A surface that mixes charged side chains with methionines, leucines and a tyrosine poses an awkward chemical problem. A binder must cover the greasy parts without stripping water from charges it cannot compensate. Here that surface belongs to a FeoA family protein from Ezakiella, possibly one domain of it, and the binder is an 81-residue minibinder.

Target sequence: MRTIEDLKINETATVKKLHGDTAVKKHIMDMGITKGTDVTLVKVAPLGDPMELRVRGYELSIRAAEAKKIEIE

Starting design: DEWDKIEERYNKVFDKELKSPLFKPGKGIAFLQLPLDEDDKNGENSSFVVLRREPGTNRVFYETLDSKKEFEKLKKEYESQ

In silico complex, binder last:
Amino acid sequence: MRTIEDLKINETATVKKLHGDTAVKKHIMDMGITKGTDVTLVKVAPLGDPMELRVRGYELSIRAAEAKKIEIE
Amino acid sequence: DEWDKIEERYNKVFDKELKSPLFKPGKGIAFLQLPLDEDDKNGENSSFVVLRREPGTNRVFYETLDSKKEFEKLKKEYESQ
Repeated sequence: MRTIEDLKINETATVKKLHGDTAVKKHIMDMGITKGTDVTLVKVAPLGDPMELRVRGYELSIRAAEAKKIEIE
Repeated sequence: DEWDKIEERYNKVFDKELKSPLFKPGKGIAFLQLPLDEDDKNGENSSFVVLRREPGTNRVFYETLDSKKEFEKLKKEYESQ
């Protein structure tokens, strides 16, 4: 299973499936990260957490634990 | 399944609200009422999300509000400026 955590810097992939419990999925979706959305990894903090993504034309940070729950194509 | 339907509703709201003239590149704010149930037109089971652009960057801060009343009050206050 390939996830956002597996992206290389400046790589774009399409969200395939969200994993985790109801609260985790809702949190990810509230950020605009949903099935069929393109996500680009912009940068990663020195310790690997947080990760900055570009989605829907804006950038936001997510935790690596969240990135592991976001399966990509 | 049910999550696919929720995500489709989320996609529609994001697609619509991110085109708002209040949410311009480099500056702005977006107000998203994101229904978790198919029939939740009154907002009783919705996420109320606010995206605020950081001035001078393409970064956003997101915030989930606890109530529709608070969400609508904030939206009206911002729109009146």

The binder lays its first helix across the target from Met29 to Arg56, while its strands and loops meet the target's Lys26, Asp30 and the strand from Tyr58 to Leu60. None of these binders has been made or assayed, and every structure and binding effect is a computed prediction. Each step is compared with the working design, the best so far.

## Step 1: N11D

What happens if N11D puts a negative charge on the binder's first helix? The mutation is predicted to be neutral. Asn11 hydrogen-bonds to the target's Thr34, Arg56 and Lys35 backbone. Aspartate keeps the Thr34 bond and forms a salt bridge with Arg56, but loses the backbone bond. The trade appears even, and Asn11 stays.

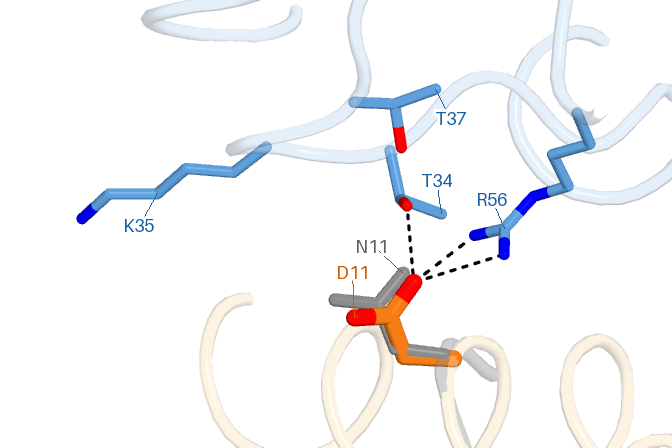
N11D near the target's Thr34, Lys35 and Arg56, with the old side chain gray, the new one orange and target residues blue. Only one of the repeated predictions is pictured each time, with dashes for its possible hydrogen bonds; some don't hold up in repeat predictions, and the text doesn't count them.

## Step 2: E7S

How does the same helix respond to a shorter side chain, with E7S? The change is predicted to be beneficial. Glu7 lies against the target's Leu18, Met29 and Thr34 and hydrogen-bonds to the Lys35 backbone. Serine only grazes this patch, while the binder's Asp4 settles against Lys35. Perhaps fitting a long, charged side chain here costs more than its contacts return. E7S enters the working design.

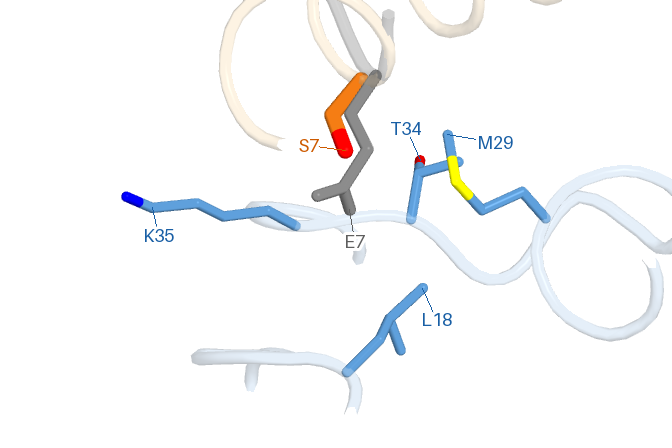
E7S beside the target's Leu18, Met29, Thr34 and Lys35.

## Step 3: N58R

What does N58R do in the loop before the binder's third strand? It is predicted to be beneficial, and is carried forward. Asn58 hydrogen-bonds to the backbone of the target's Gly57 and pairs, backbone to backbone, with Glu59. Arginine gives up the Gly57 bond, keeps the pairing and lies along Glu59. Contact with that acidic residue plausibly outweighs the nearby like charge of the target's Arg54.

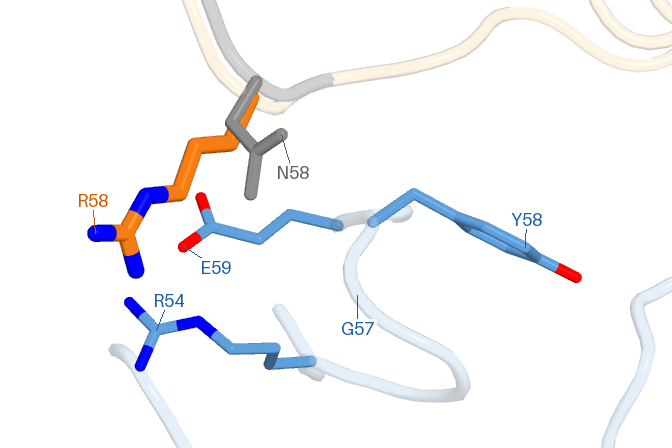
N58R with the target's Arg54, Gly57 and Glu59.

## Step 4: N11D/F14E

Suppose N11D/F14E places two acids on the first helix: what follows? The pair is predicted to be strongly deleterious and is dropped. No reliable binding arrangement emerges, so there are no new contacts to read. In the working design, Asn11 makes its hydrogen bonds and Phe14 rests on the target's Gly32 and Arg56. Since N11D alone was neutral earlier, suspicion falls on replacing the ring with a charge, though F14E is not tested alone.

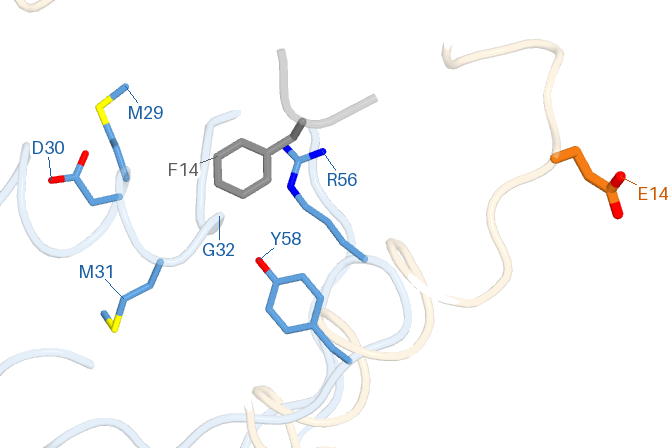
F14E, with the variant laid onto the earlier design's pose, near the target's Met31, Gly32 and Arg56.

## Step 5: S7L

What about a hydrophobic residue at binder position 7, through S7L? The effect is predicted to be strongly deleterious. Leucine presses on the target's Met29 and Thr34, which serine only brushes, and the binder's Phe14 gains contact with Met31. However, the binder's Asp4 no longer lies against Lys35, nor its Tyr10 against Thr34. The added bulk may disturb how the helix sits, so Ser7 remains.

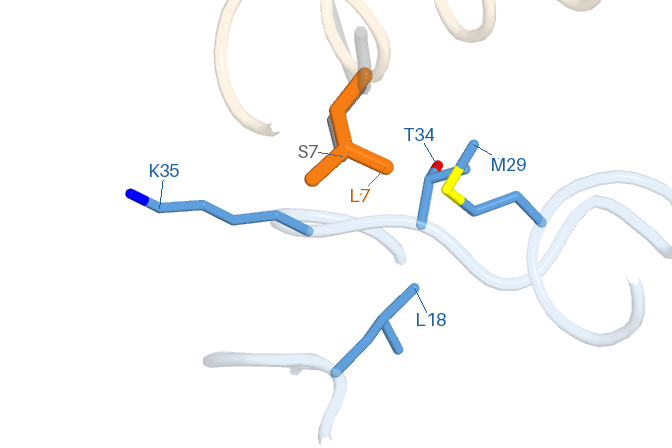
S7L facing the target's Met29, Thr34 and Lys35.

## Step 6: L18W

Further along the helix, how does L18W fare? This mutation is predicted to be strongly deleterious and is set aside. The binder's Leu18 rests on the target's Arg56 and Tyr58. Tryptophan keeps both and reaches Gly57, and the binder's Phe23 and Arg58 gain contacts too. These gains do not explain the outcome; strain from accommodating the large ring is one possibility.

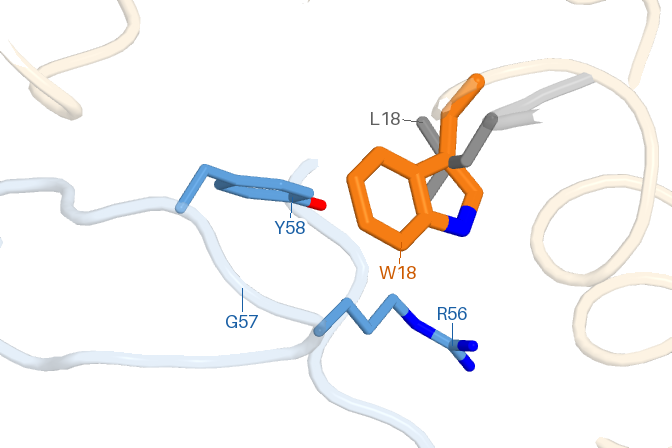
L18W against the target's Arg56, Gly57 and Tyr58.

## Step 7: F14V

What comes of F14V, which trades a ring for a small branched group? Valine is predicted to be strongly deleterious. It still touches the target's Arg56 but misses Gly32, and the binder's Tyr10 loses its hold on Asp30. Glycine leaves backbone exposed for a flat ring to cover, and valine is probably too short for that. Phe14 is retained.

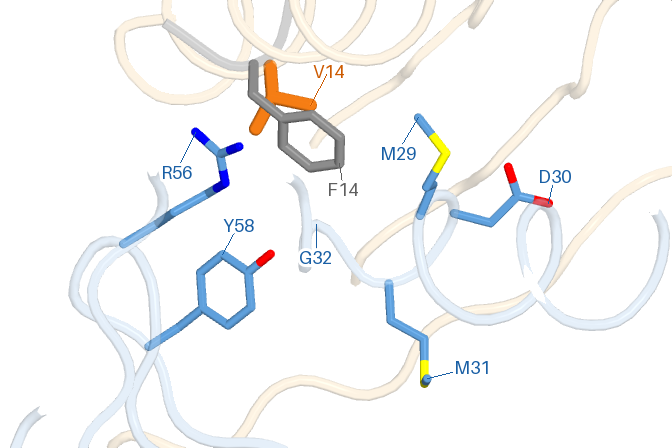
F14V near the target's Asp30, Gly32 and Arg56.

## Step 8: W3Q/Y62M

What if W3Q/Y62M replaces aromatics in both the first helix and the third strand? Together the mutations are predicted to be beneficial, and both join the working design. Trp3 lies on the target's Thr22, Lys25 and Met29, whereas glutamine reaches the target's Leu18 and hydrogen-bonds to its backbone. Tyr62 hydrogen-bonds to the target's His27 and touches Met31, while methionine only skims that area. The new backbone bond may help, but the credit cannot be divided.

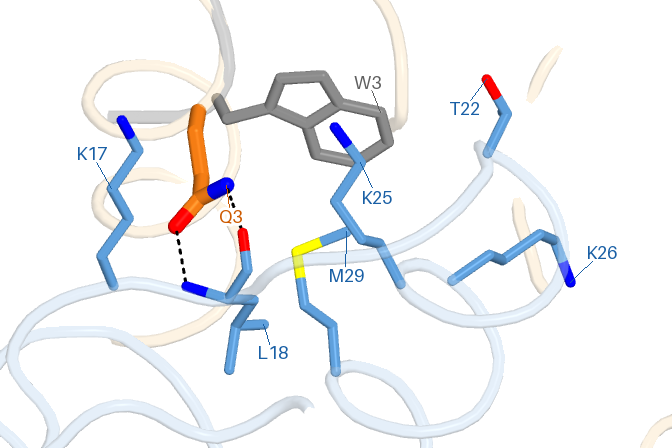
W3Q among the target's Leu18, Thr22, Lys25 and Met29.

## Step 9: R59F

How does the binder's loop take an aromatic residue, with R59F? The exchange is predicted to be deleterious. Arg59 forms a salt bridge with the target's Glu52, despite sitting near Lys43. Phenylalanine touches the target's Glu52, Glu59 and Leu60 but offers the acids no countercharge. The salt bridge seems worth more than the added contact, and Arg59 stays.

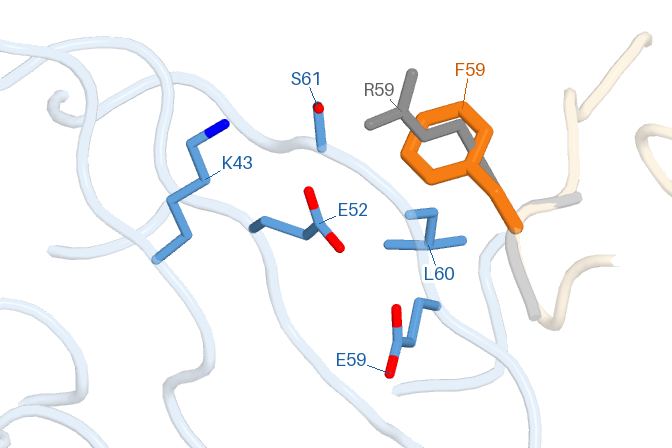
R59F near the target's Lys43, Glu52, Glu59 and Leu60.

## Step 10: R59S/V60I

And what of R59S/V60I, where that loop meets the strand? The combination is predicted to be deleterious and is not kept. Serine loses the salt bridge and scarcely reaches the target's Glu52. Isoleucine, like valine, touches the target's Tyr58 and Leu60 and pairs with the Glu59 backbone. The lost charge is the likelier cause, in line with R59F, although neither mutation is isolated.

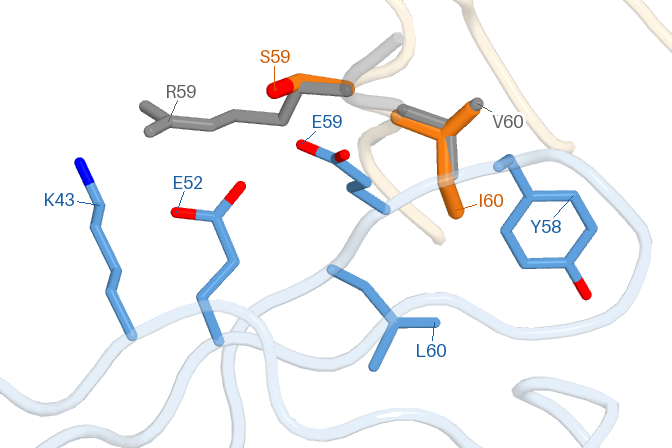
R59S/V60I with the target's Glu52, Tyr58, Glu59 and Leu60.

## Step 11: N11D

How does N11D behave in the current working design? Again it is predicted to be neutral. Aspartate keeps the bond to the target's Thr34, gains the Arg56 salt bridge and forfeits the Lys35 backbone bond. A carboxylate cannot donate hydrogen bonds as an amide does, which may offset its gain. Asn11 remains.

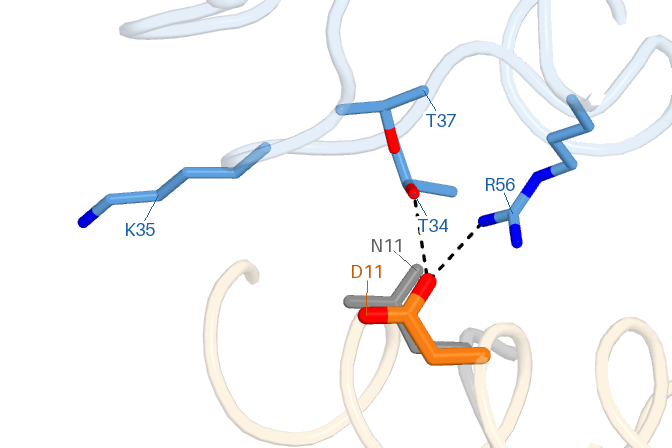
N11D beside the target's Thr34, Lys35 and Arg56.

## Step 12: L36E/V49R

What happens when L36E/V49R adds charges to a binder loop and the second strand? The result is predicted to be deleterious, so neither is adopted. Glu36 touches the target's Lys26 as leucine does, without a salt bridge. Arg49 keeps valine's contact with the target's Asp30 and forms a salt bridge to it, but sits near the positive Lys26. The binder gains contacts through Tyr10, Leu34 and Pro35, while its Ser47 loses a hydrogen bond to Asp30. Repulsion or that lost bond could be responsible.

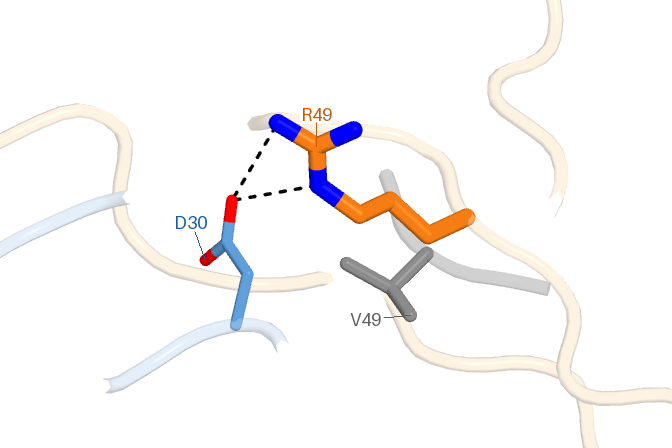
V49R next to the target's Asp30.

## Step 13: S7I/V60A

Where does S7I/V60A lead, enlarging a helix residue and shrinking a strand residue? It is predicted to be strongly deleterious and is discarded. Ile7 presses on the target's Lys35, which serine only grazes; the binder's Gln3 loses the target's Leu18, and its Asp4 no longer lies against Lys35. Ala60 keeps the backbone pairing and the target's Tyr58 but falls short of Leu60. Crowding at one site and a gap at the other may both contribute.

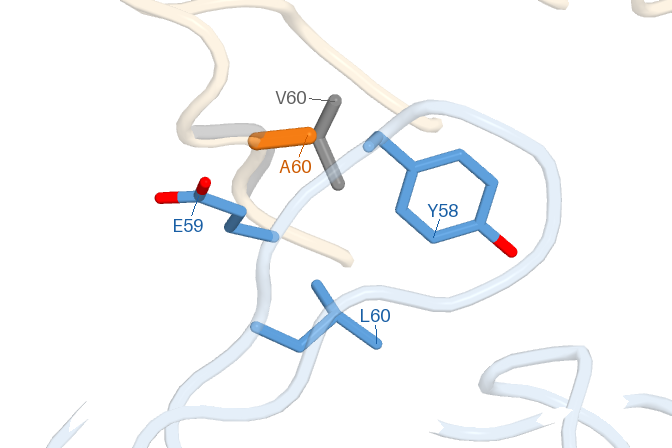
V60A opposite the target's Tyr58, Glu59 and Leu60.

## Step 14: F14L

How does leucine compare with phenylalanine, in F14L? The swap is predicted to be strongly deleterious. In the present working design, Phe14 covers the target's Met31 as well as Gly32 and Arg56. Leucine loses Met31, and although the binder's Met62 gains contact there, that apparently does not compensate. Phe14 stays.

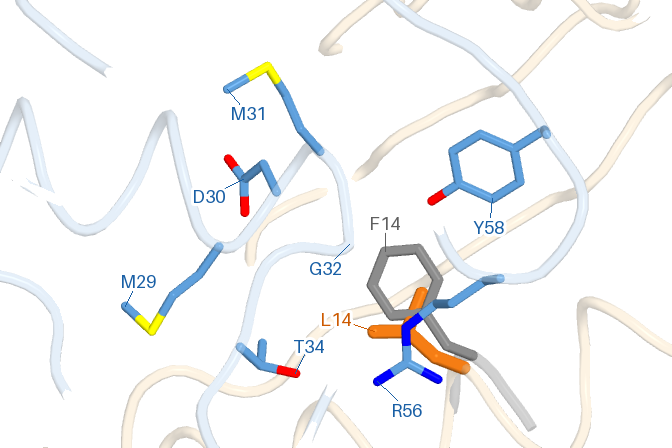
F14L near the target's Met31, Gly32 and Arg56.

## Step 15: F14M

What does a flexible side chain do there, with F14M? It too is predicted to be strongly deleterious and is left behind. Methionine touches the target's Gly32 and Arg56 but misses Met31. Taken with valine and leucine, this suggests that hydrophobicity is insufficient and that the ring's broad, flat shape matters.

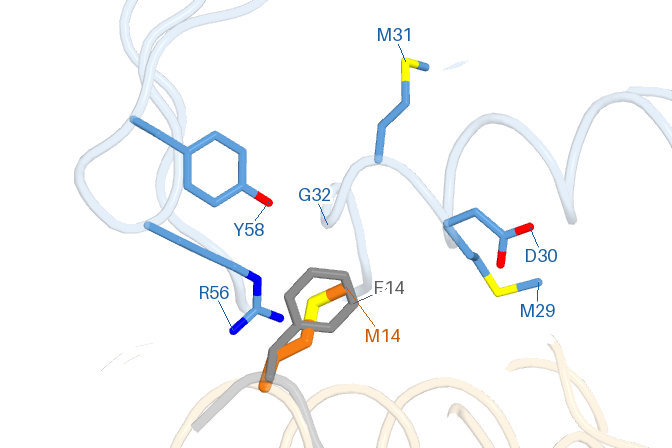
F14M by the target's Met31, Gly32 and Arg56.

## Step 16: S7L

With Gln3 now on the same helix, what does S7L do? Once more it is predicted to be strongly deleterious. Leucine bears on the target's Met29, Thr34 and Lys35, all lightly touched by serine, while Gln3 no longer rests against the target's Leu18. Every larger residue tried here fares worse than serine, which suggests limited room. Ser7 is kept.

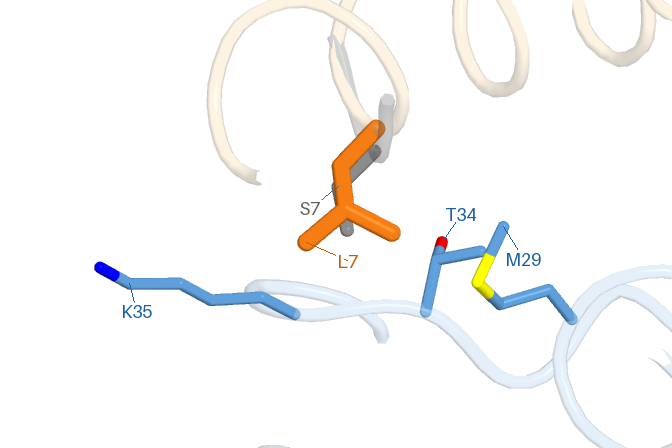
S7L against the target's Met29, Thr34 and Lys35.

## Step 17: N11G

What if N11G removes a side chain altogether? The mutation is predicted to be neutral, leaving the working design unchanged. Asn11's hydrogen bonds vanish, as do the binder's Asp15 salt bridge to the target's Arg56 and its Tyr10 contacts with Asp30. Meanwhile the binder's Asp1, Gln3 and Ser7 engage the target's Lys35. Those new contacts may make up for the losses.

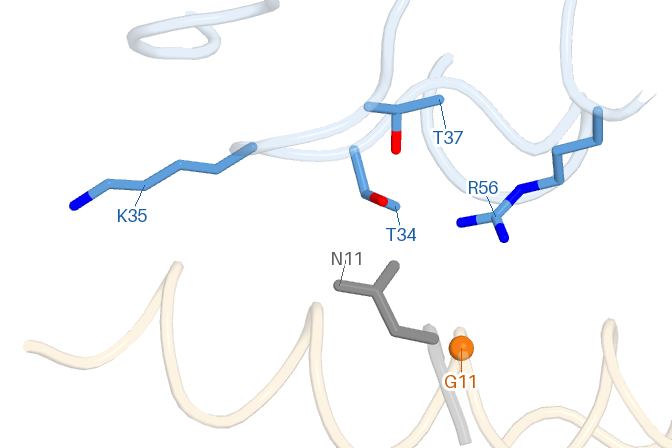
N11G near the target's Thr34, Lys35 and Arg56.

## Step 18: R58H

How does R58H affect the binder's loop? Histidine is predicted to be deleterious, and Arg58 remains. It preserves both the backbone pairing and the contact with the target's Glu59, and removes the like charge near Arg54, so the contacts alone do not explain the loss. Since asparagine also trails arginine, a long, positive side chain may best suit the acidic Glu59.

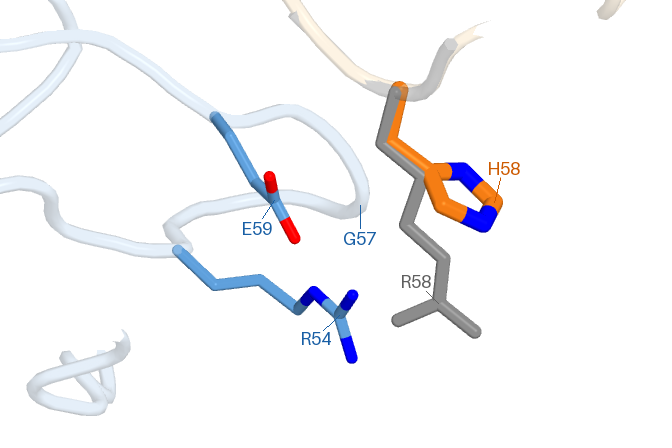
R58H with the target's Arg54, Gly57 and Glu59.

## Step 19: S47A

What is the effect of S47A, which removes a hydroxyl from the second strand? It is predicted to be deleterious and is not adopted. Ser47 hydrogen-bonds to the target's Lys26 and Asp30, whereas alanine makes only faint contact. A hydroxyl can both accept and donate, which probably suits it to these opposite charges.

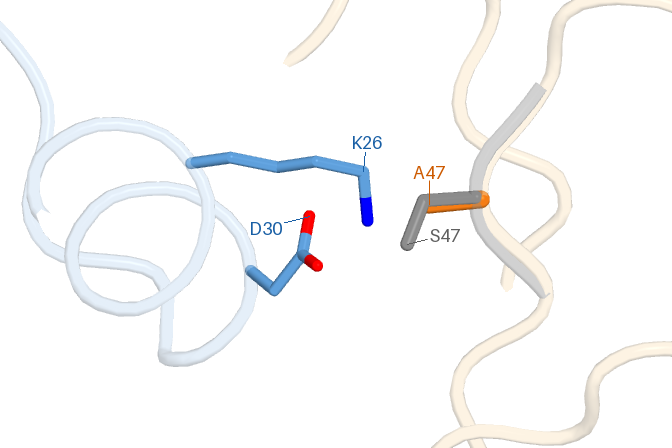
S47A beside the target's Lys26 and Asp30.

## What this target wants

The best design overall carries W3Q/E7S/N58R/Y62M. It is predicted to bind far better than the start, and its interface is modelled with confidence.

Final design: DEQDKISERYNKVFDKELKSPLFKPGKGIAFLQLPLDEDDKNGENSSFVVLRREPGTRRVFMETLDSKKEFEKLKKEYESQ

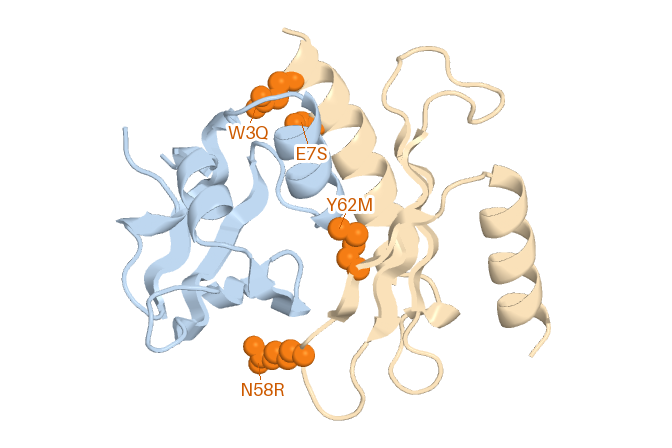
The final complex, with the target pale blue, the binder pale orange and side chains that differ from the start as orange spheres.

On the binder's first helix, the predictions favor phenylalanine at 14, covering the target's Met31, Gly32 and Arg56, a small serine at 7, and leucine over tryptophan at 18. Position 11 tolerates asparagine, aspartate or glycine. Gln3 and Met62 are favored as a pair.

Elsewhere in the binder, they favor arginines at 58 and 59, facing the target's Glu59 and Glu52, and a hydroxyl at 47 between the target's Lys26 and Asp30. Val60 supplies backbone pairing and hydrophobic contact, though it is never varied alone.

The predictions argue against bulk at binder position 7, losing the ring at 14, removing either loop arginine, and charging positions 36 and 49 together. Extra contacts help on this surface only, it seems, when their shape and charge fit.